# Side-chain changes in a minibinder against a DUF2848 protein

The starting design was a helical minibinder of 66 residues, modelled against a DUF2848 domain-containing protein from Pseudomonadota.

Target sequence: MTPFTLDAASLPITITALVIAGWAGRDAAAVQHHIDELAAIGVKPPRVTPLFYRVGAGLLTTGPAIEVAGTGSTGEAEAVLIGHAGEMLVGVGSDHTDRMAEAAGVTWSKQMCPKPVSAELWRYADVEPHWDRLELSSLVLQNGVWRDYQRGAMTGLRHPDDLVARYTGTARLDDGTAMYCGTMPAIAPISFAQAFAATLFDPVLGRTLVCRYAILALPLAD

Starting binder: DEFRDALLDLLKKMHKQKTPENWKALLKLVRANSMPTQFFNVEALDASNEKDPEQLWKIGVWYMRQ

Predicted starting complex, target first:
Amino acid sequence: MTPFTLDAASLPITITALVIAGWAGRDAAAVQHHIDELAAIGVKPPRVTPLFYRVGAGLLTTGPAIEVAGTGSTGEAEAVLIGHAGEMLVGVGSDHTDRMAEAAGVTWSKQMCPKPVSAELWRYADVEPHWDRLELSSLVLQNGVWRDYQRGAMTGLRHPDDLVARYTGTARLDDGTAMYCGTMPAIAPISFAQAFAATLFDPVLGRTLVCRYAILALPLAD
Amino acid sequence: DEFRDALLDLLKKMHKQKTPENWKALLKLVRANSMPTQFFNVEALDASNEKDPEQLWKIGVWYMRQ
């Protein structure tokens, strides 16, 4: 069971399915333009957008650190939806992804890294009415200095209701399903960091979710 | 931005015709801009295999996917 909290109370949840939404930009024309650019250089377009990646549920962690293979991986800040007791809960997390393996294939680049998430959750019903006012950001620790890595409003990404409807055909995630709801581009060079912090800020209710973790690079045997 | 546009234009050209001249142009572009990532050792590519067009192509395509 994953040790979450809701309203400062312990809420252990068994996560049985982990889903990563890709190609989740809200502007369909911008998404199609990017697809067309990649097609012009020989990259096969995705069959559908958004595209949902299933990765092992055991990759999800609320722990203070992750272990990764070498120095080829980075975080990606994402809002996280969790189905629980017939409702949805909200966290902030990181789709930590091996960028070296991504050149070979996206699915296993995502499978190679743990998926951090905040232990603190919100009720989705409390934030859904003002979802587009939420602010998603991240910081990276490099050479002992925390630097801005991502920053943007949730207006840049598909609304979670849309993602959930497309994935499930219904209005809710099944209990024990966690969905990472897409990320925005980095505003700094894509490079290895010693730690990552993803933040989801709610200016309406005046509160913040944080997912912060150290990144421990394991030596490569070969 | 200017690097991304230049890279896309060159990758389109290389997709149509892969010539030694295009490989050298790609390596030059990536080096001149210190490829805005630390995951690929472009200097090692140049030092170890200047005629490895597939690897340099994959790095270029990887960047465009970001």

The binder's first helix lay along target residues E37 to G42, with R4 forming a salt bridge to E37. Binder residues L11, H15, W57 and M64 clustered around target I41. Nearby, binder F39 sat among target G72, T74, R99 and I190 to F192, while binder F40 touched M100 and binder W62 lay against R99, E102 and I190.

All structures and binding outcomes here were computed from models of the complex, and none was measured. Each variant was built on the running best and compared with it.

## L8F

L8F ranked higher and became the running best. In the first helix, leucine had touched only target E37, whereas phenylalanine also reached A40 and I41. The broader ring probably covered more of the target helix's nonpolar surface, outweighing the loss of binder W57's contact with I41.

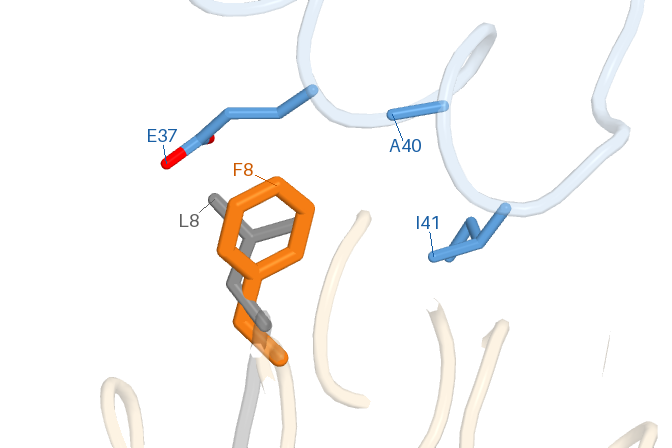
L8F beside target E37, A40 and I41, with the old side chain in gray, the new one in orange and target residues in blue. Throughout, dashed lines are the polar contacts of just the one model drawn; the text counts only contacts that most of the models share.

## R4K/F40M

R4K/F40M came out far behind in the prediction, with no reliable pose. Binder R4 had paired with target E37, and the loop residue F40 had rested on target M100 and A103. Lysine keeps the charge and methionine stays hydrophobic, but both lose a flat, rigid group. This pair alone could not show which loss mattered.

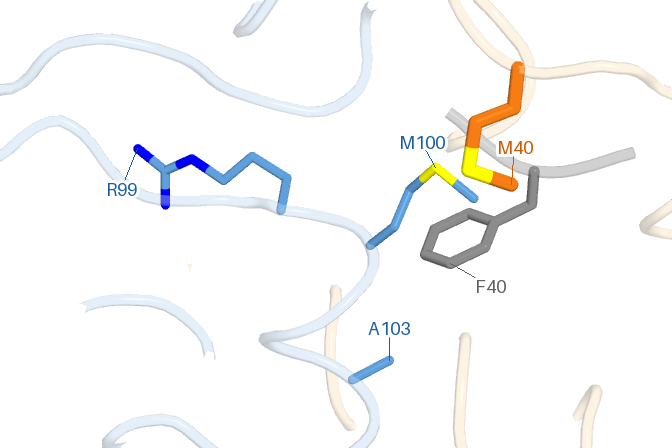
F40M near target R99, M100 and A103, with the variant laid onto the earlier pose.

## F39L/R65H

F39L/R65H ranked much lower and could not be placed with confidence. In the third helix, F39 had fitted among target G72, R99, I190 and S191. In the fourth, R65 had touched target L38 and made a backbone hydrogen bond to H34. Both replacements are shorter, so either might have left a gap.

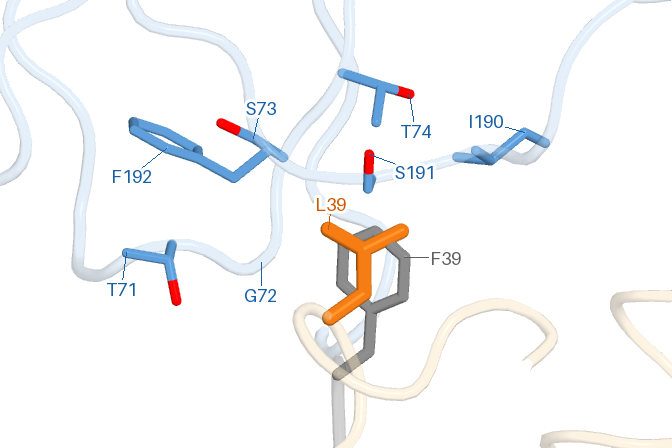
F39L beside the target's T71 to T74 and I190 to F192 loops.

## H15E

With H15E, the modelled interaction got much weaker and no dependable pose emerged. This first-helix histidine had lain against target I41 and G42. A carboxylate is costly to shield from water, and neither residue offers a balancing charge, which may explain the drop.

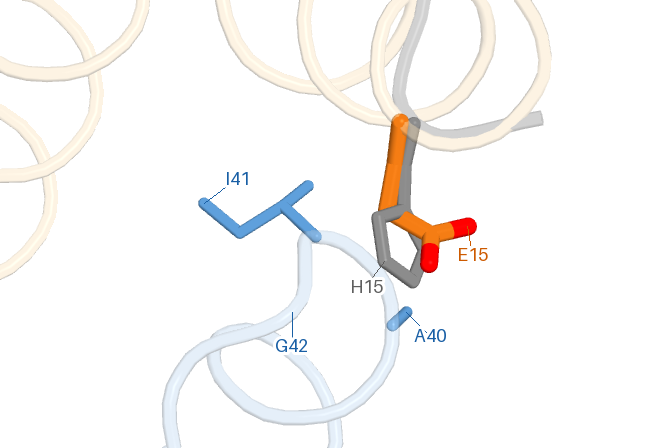
H15E near target A40, I41 and G42, with the variant superimposed on the earlier pose.

## F39Y

F39Y was computed to be unfavorable. Tyrosine kept contact with target G72 and S191, added T71, T74 and F192, and hydrogen-bonded to the S191 backbone, but it lost R99 and I190. Accommodating the hydroxyl apparently shifted the ring away from useful packing, and the new bond did not seem to compensate.

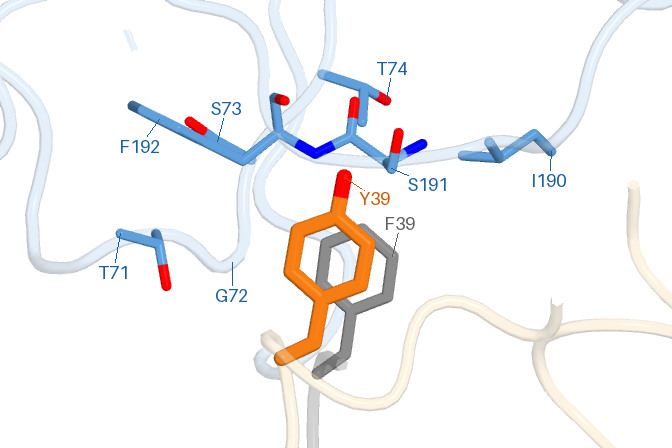
F39Y among target T71 to T74, I190, S191 and F192.

## F8L/F40Q

F8L/F40Q ranked far lower, without a trustworthy pose. It removed the ring covering target E37, A40 and I41, and put a polar amide where binder F40 had met M100 and A103. Since the starting design had docked with leucine at position 8, F40Q was the likelier cause of the lost pose.

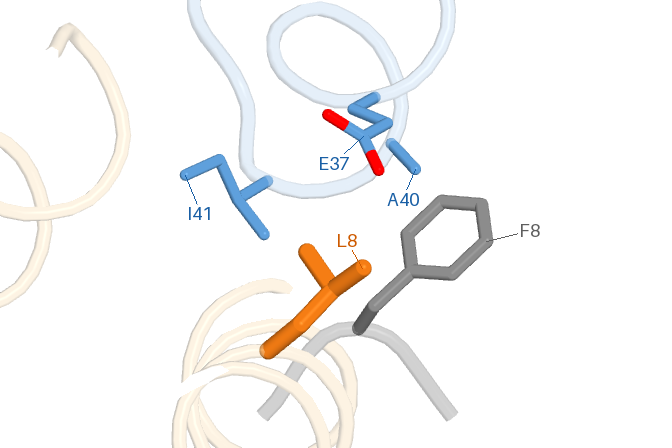
F8L beside target E37, A40 and I41.

## L11M

L11M came out ahead in the prediction and joined F8 in the running best. Both side chains touched only target I41, but binder W57 now regained its own contact with that residue. Flexible, unbranched methionine may have let the hydrophobic cluster settle more comfortably around the isoleucine.

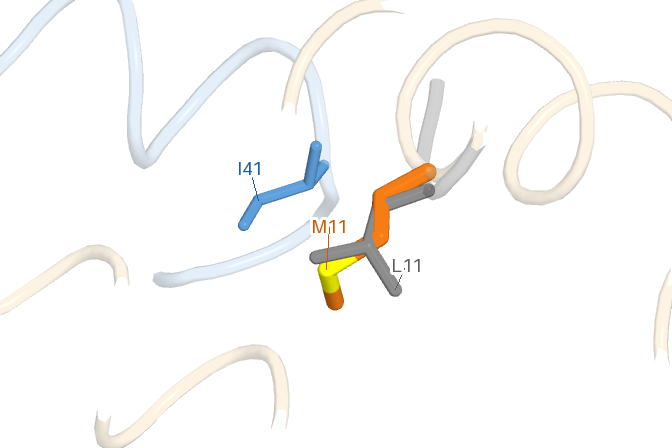
L11M against target I41.

## W62R

W62R was computed to be strongly unfavorable, and its placement was uncertain. From the fourth helix, tryptophan had covered target R99, E102 and A103, with hydrogen bonds to E102 and the R99 backbone. Arginine could in principle pair with E102, but it lacks the broad indole surface and would bring positive charge close to R99.

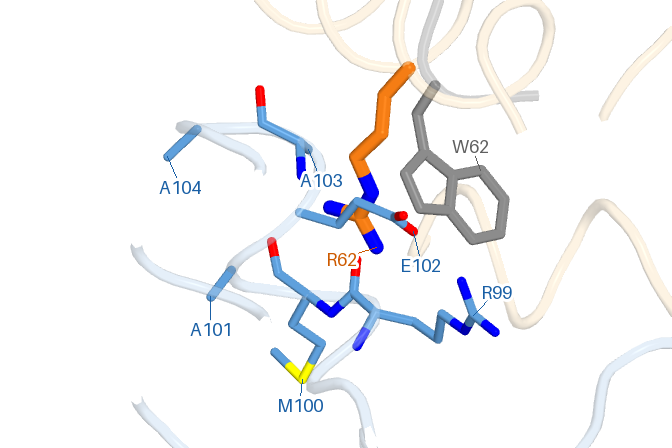
W62R near target R99 to A104, with the variant overlaid on the earlier pose.

## F40M

On its own, F40M ranked far lower. Methionine made no lasting target contact where phenylalanine had touched M100 and A103. Binder F39 also lost target T74, and binder W62 lost A103 and its bond to the R99 backbone, although binder K58 picked up A103.

The ring therefore seemed to brace its neighbors as well as make contacts. This change could have been enough to explain the R4K/F40M result, leaving the effect of R4K unknown.

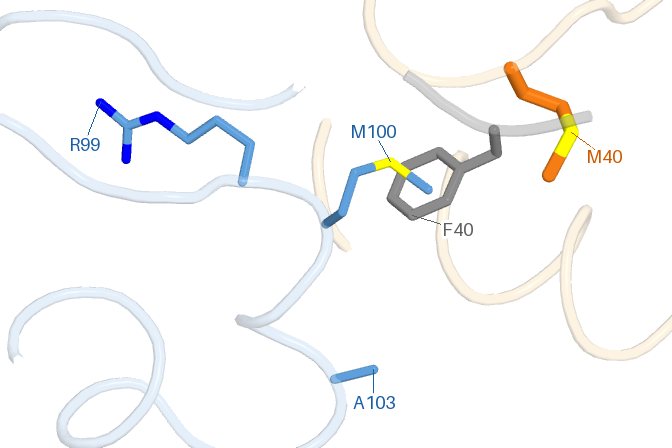
F40M beside target R99, M100 and A103.

## K12R/R65K

The modelled interaction got weaker with K12R/R65K, although both changes preserved charge. Binder R12 touched target A40 just as lysine had. Binder K65 still met L38 but lacked the backbone hydrogen bond to target H34. That missing bond was a plausible cause, though neither change was tested alone.

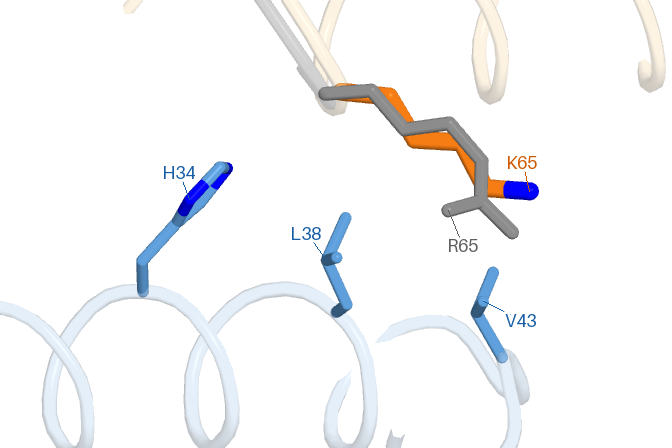
R65K near target H34, L38 and V43.

## F40L/Q66L

F40L/Q66L fell well behind in the prediction. L40 only grazed target M100, while L66, at the binder's C-terminus, made firmer contact with I190 than glutamine had. Binder F39 traded S191 for M100, and W62 gained I190. However, the hydrogen bonds from binder Q38 and W62 to the target's F192 and R99 backbones disappeared. The rearrangement fitted a bracing role for F40, though Q66L may have contributed.

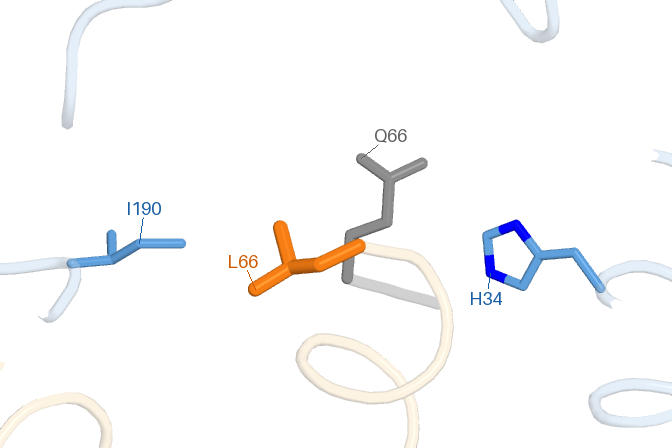
Q66L near target H34 and I190.

## F40P/K58Q

F40P/K58Q ranked lower. Proline gave up target M100 and A103 and merely brushed T71, while Q58, in the fourth helix, leaned more fully on A103 than lysine had. Binder Q38 exchanged its bond to F192 for a backbone hydrogen bond with R99. Binder M35 lost I190 as W62 gained it, and F39 lost G72.

The drop was smaller than with the other F40 replacements. Q58 may have offset some of the loss, but the contacts did not settle this.

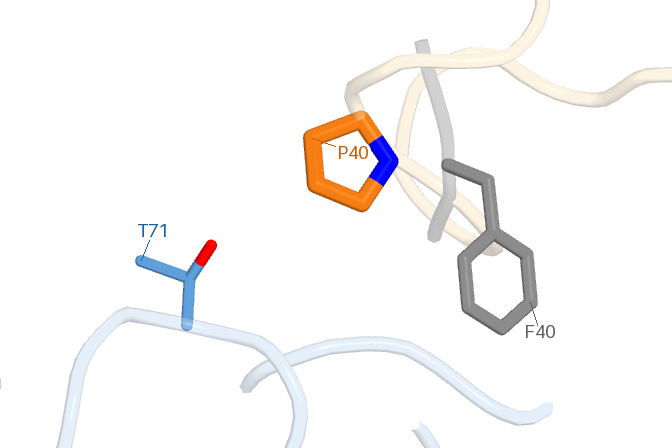
F40P near target T71, with the old binder laid onto the new pose.

## F8Q/M64L

F8Q/M64L was computed to be highly unfavorable, yielding no convincing pose. Binder F8 and the fourth-helix residue M64 had both touched target I41. Glutamine made one position polar and leucine introduced branching at the other, so either could have disturbed the cluster.

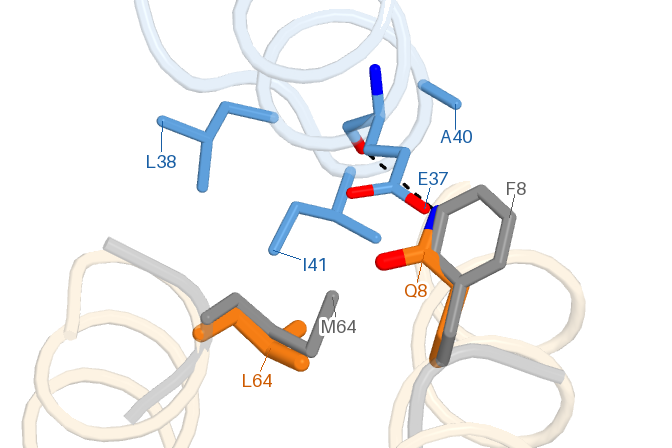
F8Q and M64L around target E37, L38, A40 and I41.

## R4L/H15Q

R4L/H15Q ranked much lower, and the model found no reliable placement. Leucine could not reproduce R4's salt bridge to target E37, and glutamine removed the ring that had lain on I41 and G42. Their shares were not separable, but this result and H15E were both consistent with a preference for histidine's flat shape.

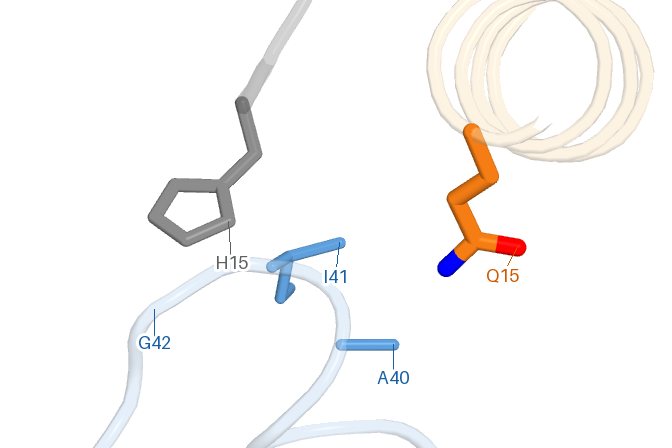
H15Q near target A40, I41 and G42, with the variant placed on the earlier pose.

## M35E/P53R

The modelled interaction got stronger with M35E/P53R, and both changes entered the running best. In the third helix, E35 kept methionine's contact with target I190, added P189 and hydrogen-bonded to the I190 backbone. An exposed backbone NH in a loop can be a good partner for a carboxylate.

Position 53 had no persistent target contact before or after, though replacing proline might have affected the fourth helix. E35 offered the more visible explanation, but its contribution was not isolated.

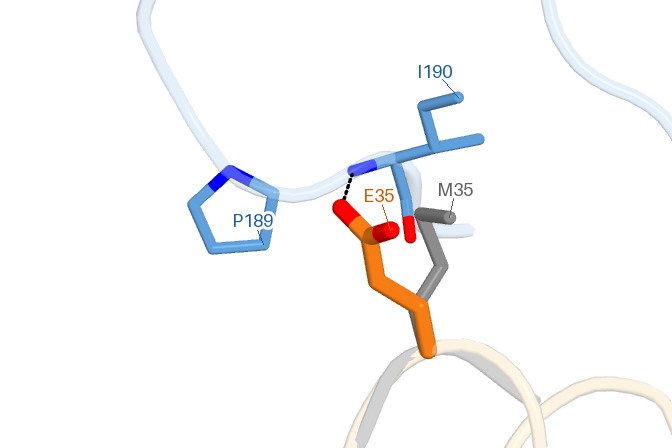
M35E beside target P189 and I190.

## K12V

K12V ranked about the same, so lysine stayed. Valine touched target A40 as lysine had, suggesting that this contact needed neither length nor positive charge. Elsewhere, binder W62 gained contact with I190 while binder Q66 lost it.

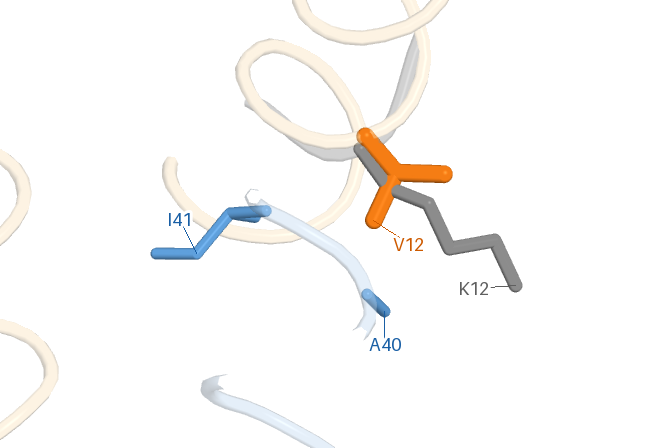
K12V next to target A40 and I41.

## The resulting design

The best design carried L8F/L11M/M35E/P53R. It ranked far higher than the start and had a confidently predicted interface.

Final binder: DEFRDALFDLMKKMHKQKTPENWKALLKLVRANSEPTQFFNVEALDASNEKDREQLWKIGVWYMRQ

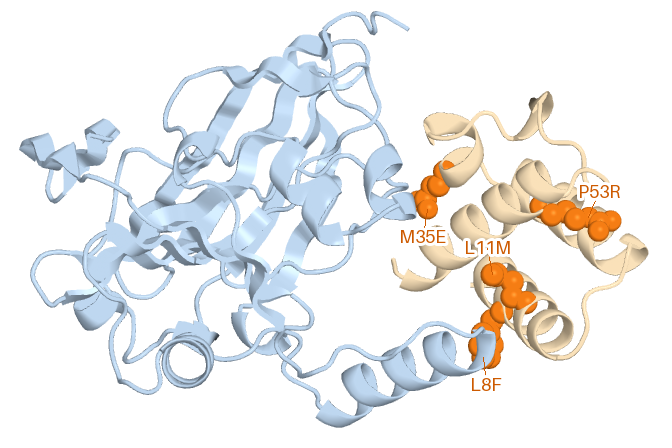
The whole final complex, with the target in pale blue, the binder in pale orange and the side chains changed from the start as orange spheres.

## What this target wants from a binder

Around target I41, the predictions favored close nonpolar packing, with phenylalanine at binder position 8 and methionine at 11, supported by W57 and M64. Histidine was preferred to glutamate at 15, while position 12 tolerated valine. Binder R4 and R65 supplied polar contacts to target E37 and H34, though they were only ever changed in pairs with other positions.

Across target R99 to A103 and the neighboring loops, the predictions favored the aromatic set F39, F40 and W62. Every variant lacking F40 ranked lower, as did those with a hydroxyl added at 39 or arginine at 62. Glutamate at 35, introduced together with R53, suited the target backbone at I190 in the model. Overall, the predictions favored adding polar bonds where existing packing survived, and avoiding smaller or charged replacements for the rings that carried the interface.